Researcher: The target is a periplasmic protein, and the site is a stretch of beta strands edged by loops, where valine, leucine and methionine lie among polar and charged residues. A helical minibinder has to cover the greasy side chains without leaving buried polar groups unpaired.

The target sequence is: MKHIFLLLLAFTFNAGAASTYTKEQLNDMAAAGKYPEQESPVTKSIEAVSFSECKSSTLNVLNQVSGNYPAKEVVNTGVLYVVKILTNDGVIMVSCSEPDNKKVVTQSSYK

The starting binder, 75 residues long, is: DPRPTPAQRAAAKKLIAALVRKLERLSEMNRRLRAAMAAQGPGGGTPAQRARFRRLSRRLRRLFPRILALLMRYF

Co-folded model of the target and the binder:
Amino acid sequence: MKHIFLLLLAFTFNAGAASTYTKEQLNDMAAAGKYPEQESPVTKSIEAVSFSECKSSTLNVLNQVSGNYPAKEVVNTGVLYVVKILTNDGVIMVSCSEPDNKKVVTQSSYK
Amino acid sequence: DPRPTPAQRAAAKKLIAALVRKLERLSEMNRRLRAAMAAQGPGGGTPAQRARFRRLSRRLRRLFPRILALLMRYF
Repeated sequence: MKHIFLLLLAFTFNAGAASTYTKEQLNDMAAAGKYPEQESPVTKSIEAVSFSECKSSTLNVLNQVSGNYPAKEVVNTGVLYVVKILTNDGVIMVSCSEPDNKKVVTQSSYK
Repeated sequence: DPRPTPAQRAAAKKLIAALVRKLERLSEMNRRLRAAMAAQGPGGGTPAQRARFRRLSRRLRRLFPRILALLMRYF
């Protein structure tokens, strides 16, 4: 009887916790070619901005996080610039389109 | 596990590269047309040139979300 109550309380401790990772954990995963499981991406912003301005600001962010968090250029052409950054609580993707003059930021939270 | 396999990523990479090349070609065509229209003075361009510019711009706008969807799905 009393042990049944303790088991029910133990189940409640784990419910609904969002996953986060340290910088070290993320860098170890990236080096192994593994990524945390992710929820479906959510669009965080869509901004009208020139390609040159979008790429410049996005490159600045990439340079600021490099060496600290896993980050890479996924696409780098004259018409499309895409960067992915693994943060403590999700993957941020920044996309710059030359033809559309758009900057799109998405986030995929960790499961 | 929803993670893509290496084979799925390789196939997606080839498709994305092809779509990016198409984006580059269409963007260059649109840029050249814009320049030709601008060379005719302020508010320049024939009705035919303006119609073609709108068609190319629509094709470009459709292509970007396709590339993004693949990147978000596989990379």

Modeller: The structures and binding outcomes here are all computed, with nothing measured in a laboratory.

Researcher: What happens when the binder takes E24S, L60Y and F75L together?

Modeller: Predicted binding is reduced. In the start, E24 on helix 1 rests against target V79, L60 on helix 2 meets target P99, and the terminal F75 makes a backbone hydrogen bond to target K84. The candidate cannot be placed reliably, so the cause is unclear.

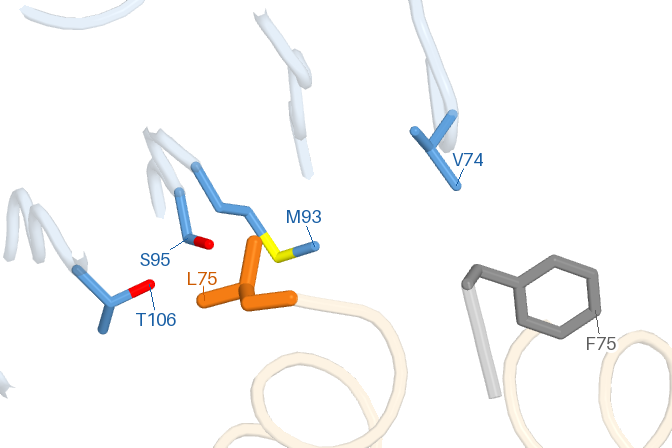
F75L, overlaid on the earlier pose near target V74, M93, S95 and T106, with the old side chain gray, the new one orange and target residues blue. The close-ups each come from a single predicted structure, whose polar contacts are dashed; a bond that most other predictions lack is treated as absent in the text.

Researcher: And N30K, on helix 1?

Modeller: It improves predicted binding and enters the working design. Asparagine has no lasting partner, whereas lysine just reaches target P99. Its length may help, though so light a contact explains little.

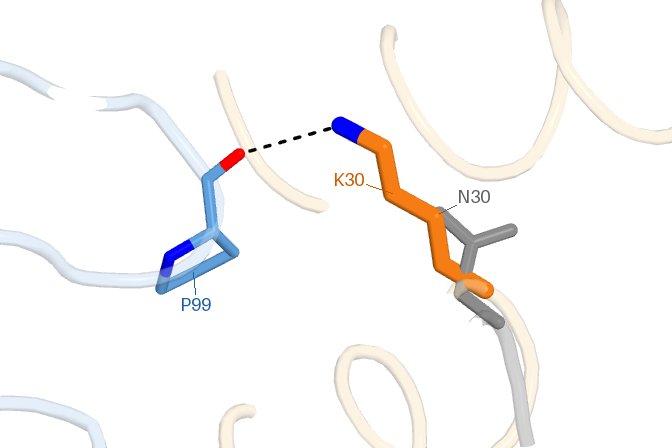
N30K beside target P99.

Researcher: What about K30S, S57Y and M72I?

Modeller: Predicted binding is greatly reduced. The changes remove that lysine, enlarge a helix 2 residue with no steady contact, and put branched isoleucine where flexible methionine fits against target P41, M93 and T106. There is no dependable pose to show which matters.

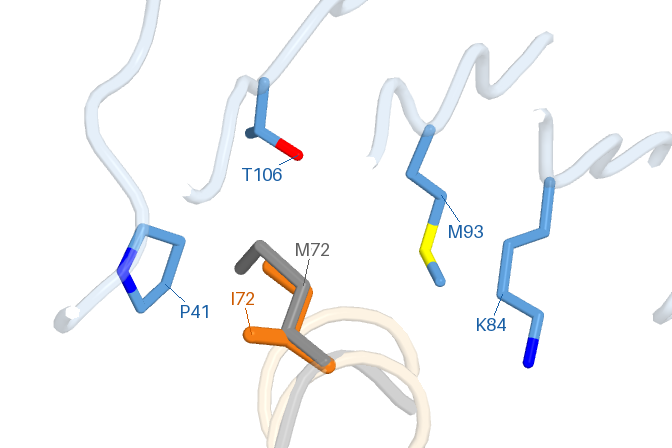
M72I with target P41, K84, M93 and T106.

Researcher: How does L23V fare, on helix 1?

Modeller: It sharply reduces predicted binding. Leucine spans target V79 and P99, while valine reaches only V79. The shorter side chain probably leaves a gap, and a new contact between binder L71 and target M93 does not compensate.

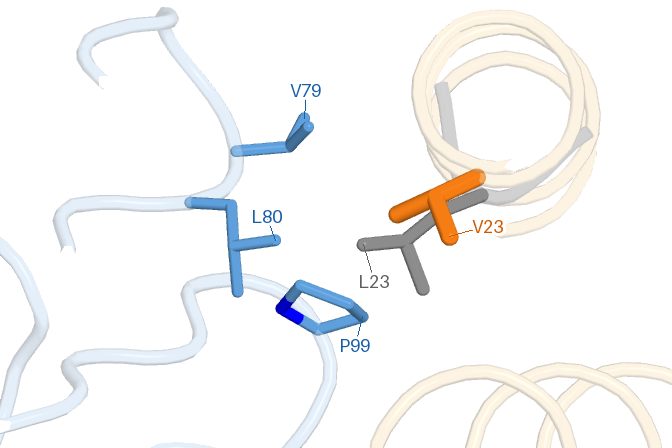
L23V with target V79, L80 and P99.

Researcher: And L68F, on helix 2?

Modeller: Here too, predicted binding is greatly reduced. Leucine lies against target S95 and V104. The candidate has no trustworthy pose, but a ring may simply be too bulky between helix and strands.

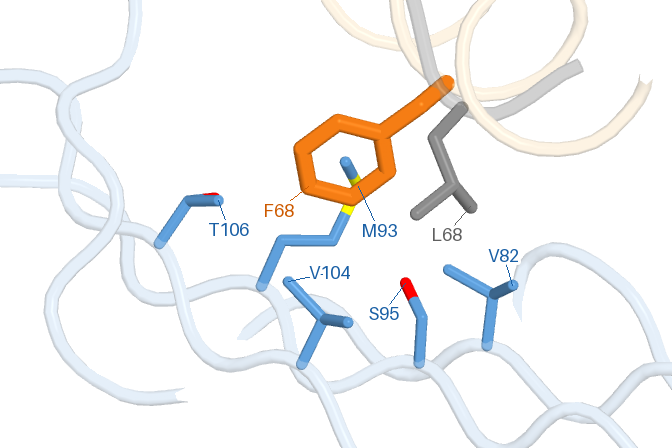
L68F with target V82, M93, S95, V104 and T106.

Researcher: What does R3K do in the binder's opening loop?

Modeller: Predicted binding is essentially unchanged, so R3 stays. Arginine grazes target E37, and lysine grazes both E37 and Y35, keeping a positive charge near the acid.

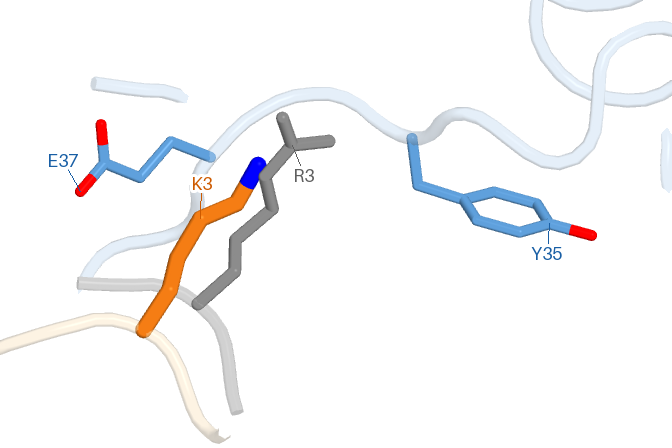
R3K near target Y35 and E37.

Researcher: Suppose R3M, V20Q and L71Y come together.

Modeller: That reduces predicted binding. M3 brushes target Y35 instead of E37, and Q20 on helix 1 presses on target L80, which valine only skims. On helix 2, Y71 keeps target V75 but trades V82 for V74 and M93. Binder L23 also loses target P99, and binder E24 loses target V79, suggesting that the larger side chains displace helix 1.

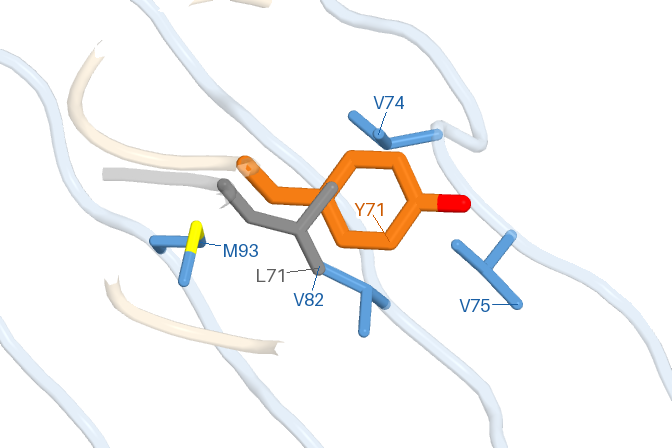
L71Y with target V74, V75, V82 and M93.

Researcher: How about E24W, S57Y and R61K?

Modeller: Predicted binding is reduced. W24 meets target V79 as glutamate does, Y57 gains a contact with target D100, and K61, like arginine, only brushes that aspartate. Covering a charged group with a ring could be costly, but the contacts don't settle it.

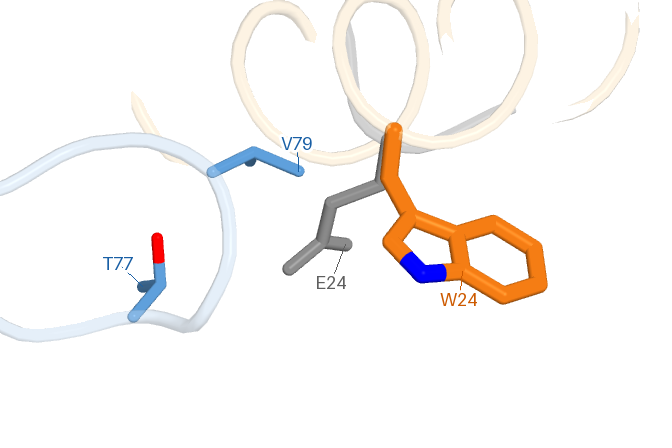
E24W beside target T77 and V79.

Researcher: And L71F alone?

Modeller: The reduction in predicted binding is large. Leucine nestles against target V75 and V82, while the candidate has no reliable placement. Together with the tyrosine candidate, this suggests that the spot suits an aliphatic side chain better than a ring.

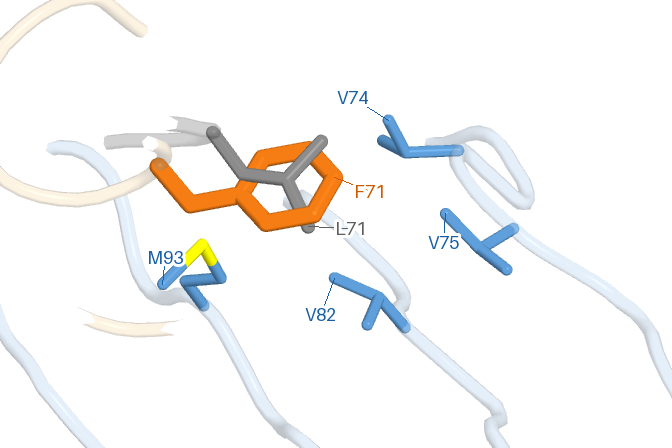
L71F with target V74, V75, V82 and M93.

Researcher: What comes of S27I, L68W and F75E?

Modeller: Predicted binding is greatly reduced, and the pose is uncertain. Isoleucine lacks the hydroxyl of S27, which hydrogen-bonds to target E98. Tryptophan adds bulk where leucine meets target S95 and V104, and glutamate adds charge at the terminus near target K84. Crowding at position 68 would fit L68F, although this candidate cannot isolate it.

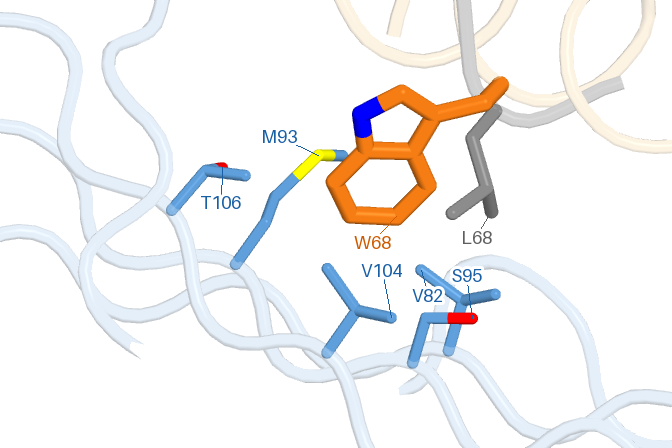
L68W with target V82, M93, S95, V104 and T106.

Researcher: What about L23F?

Modeller: Predicted binding is greatly improved, and F23 joins K30 in the working design. The ring keeps leucine's contacts with target V79 and P99 and adds L80. Along the helix, binder V20, E24 and S27 gain target V75, T77 and V79 respectively, though S27 loses its hydrogen bond to target E98. The order valine, leucine, phenylalanine suggests a hydrophobic hollow that rewards being filled.

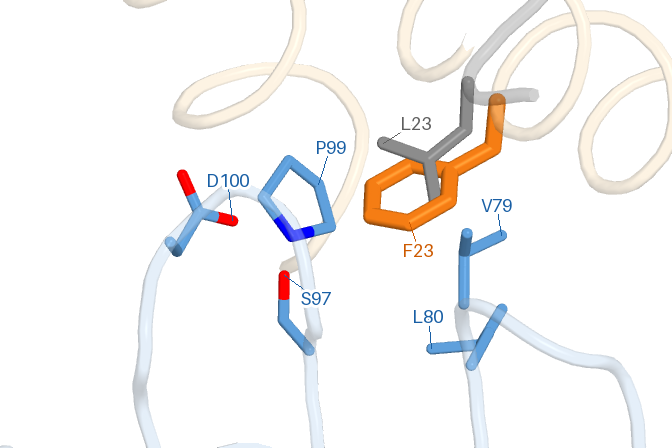
L23F with target V79, L80, S97, P99 and D100.

Researcher: And R3P, L68N and F75V on that background?

Modeller: Together they improve predicted binding, and all are carried forward. P3 lies against target E37, as arginine does. N68 keeps target M93, gives up V104 and hydrogen-bonds to S95, plausibly satisfying a hydroxyl that leucine merely covers. Binder V75 rests on target V74, in place of F75's backbone bond to target K84.

Binder M72 also spreads onto target V91, Q107 and S108, while binder E24, F64 and L71 lose target V79, K102 and M93 respectively. No single change can take the credit.

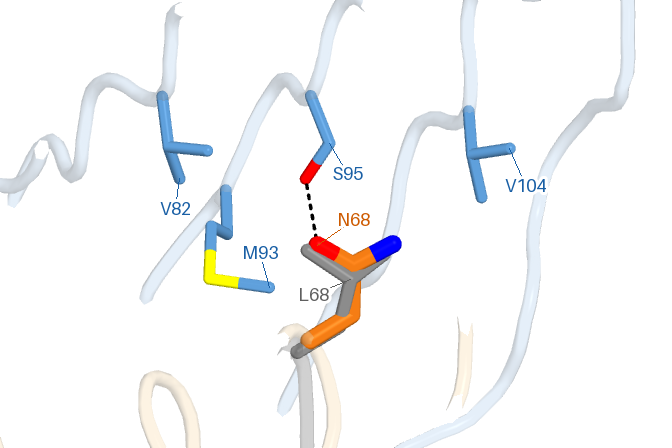
L68N with target V82, M93, S95 and V104.

Researcher: What does R61H do, on helix 2?

Modeller: It leaves predicted binding about the same and is not kept. Arginine skims target D100, and histidine skims D100 and K102, so neither seems to contribute much.

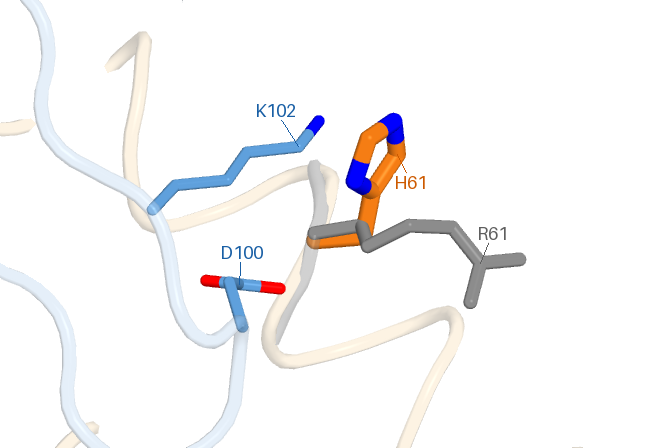
R61H near target D100 and K102.

Researcher: And L33V, A48E and Q49E?

Modeller: Predicted binding is effectively unchanged, and the working design stands. Position 33 on helix 1 and positions 48 and 49 on helix 2 make no lasting target contact before or after.

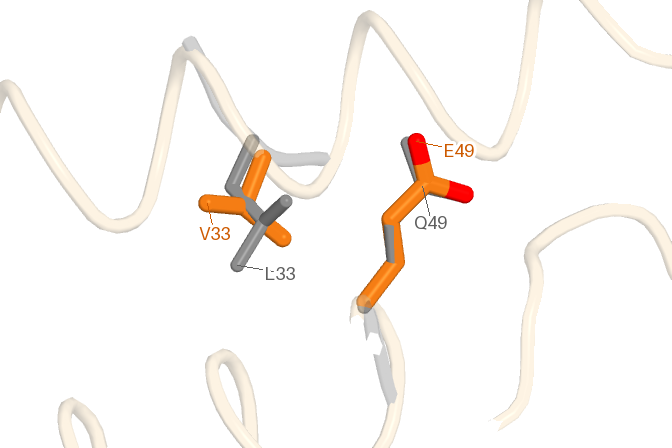
L33V and Q49E, with no target residue close enough to draw.

Researcher: How does D1P fare?

Modeller: Predicted binding is again about unchanged, so D1 remains. Either residue at this loop tip only grazes target E37 and K111. Removing a negative charge near that glutamate brings no evident benefit.

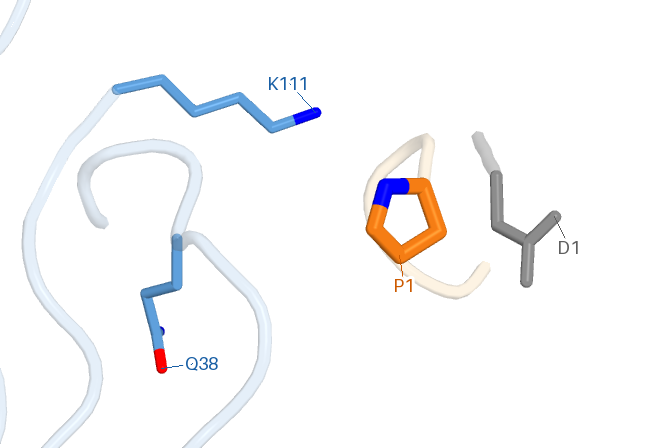
D1P near target Q38 and K111.

Researcher: And L60Y by itself?

Modeller: It reduces predicted binding, so leucine stays. Both side chains sit against target P99, but with tyrosine, binder F64 loses target C96 while binder E24 regains target V79. The larger ring may nudge helix 2 out of its fit on the strands.

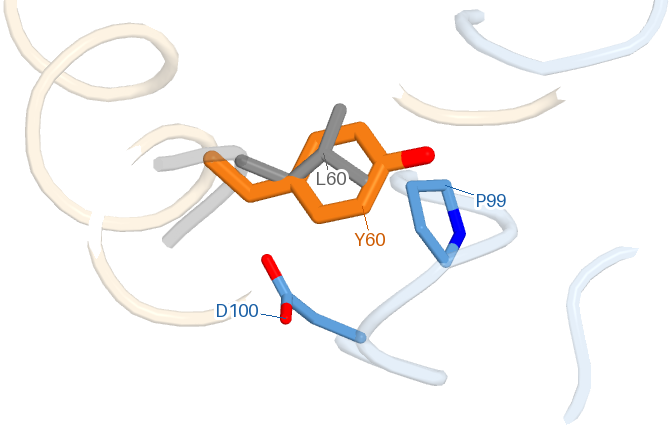
L60Y beside target P99 and D100.

Researcher: Which candidate ranks highest overall?

Modeller: The one carrying R3P, L23F, N30K, L68N and F75V. Its predicted binding is greatly improved over the start, and its interface is modelled with confidence.

Its sequence is: DPPPTPAQRAAAKKLIAALVRKFERLSEMKRRLRAAMAAQGPGGGTPAQRARFRRLSRRLRRLFPRINALLMRYV

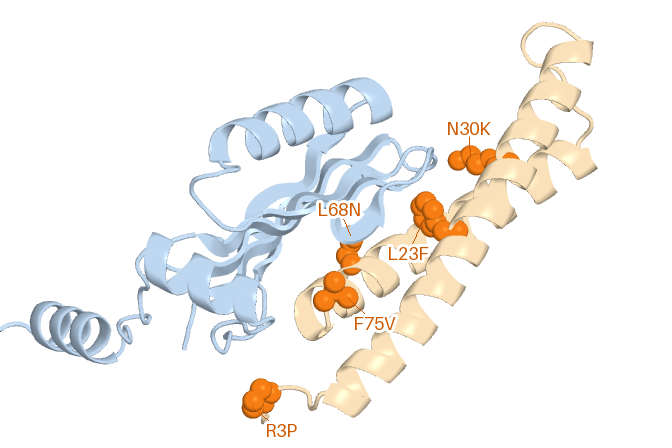
The whole final complex, with the target pale blue, the binder pale orange and side chains that differ from the start as orange spheres.

Researcher: So what does this target want from a binder?

Modeller: The predictions favor a hydrophobic face with carefully sized side chains. On helix 1, that means phenylalanine at 23, across target V79, L80 and P99, and lysine at 30, which in the final model hydrogen-bonds to the backbone of target P99.

On helix 2, they favor leucine at 60 against target P99, and leucine at 71 against target V74, V75 and V82. Binder F64 and I67 cover target L80, though neither is varied. Binder M72 reaches broadly around target M93 and T106, and both it and L71 make backbone hydrogen bonds to target K84. Position 68 appears to need a modest side chain, with asparagine offering target S95 a partner, although its benefit is seen only alongside P3 and binder V75.

The predictions argue against shrinking binder position 23 or placing aromatic rings at 60, 68 or 71. They show little to gain from the changes tried at 1, 33, 48, 49 and 61.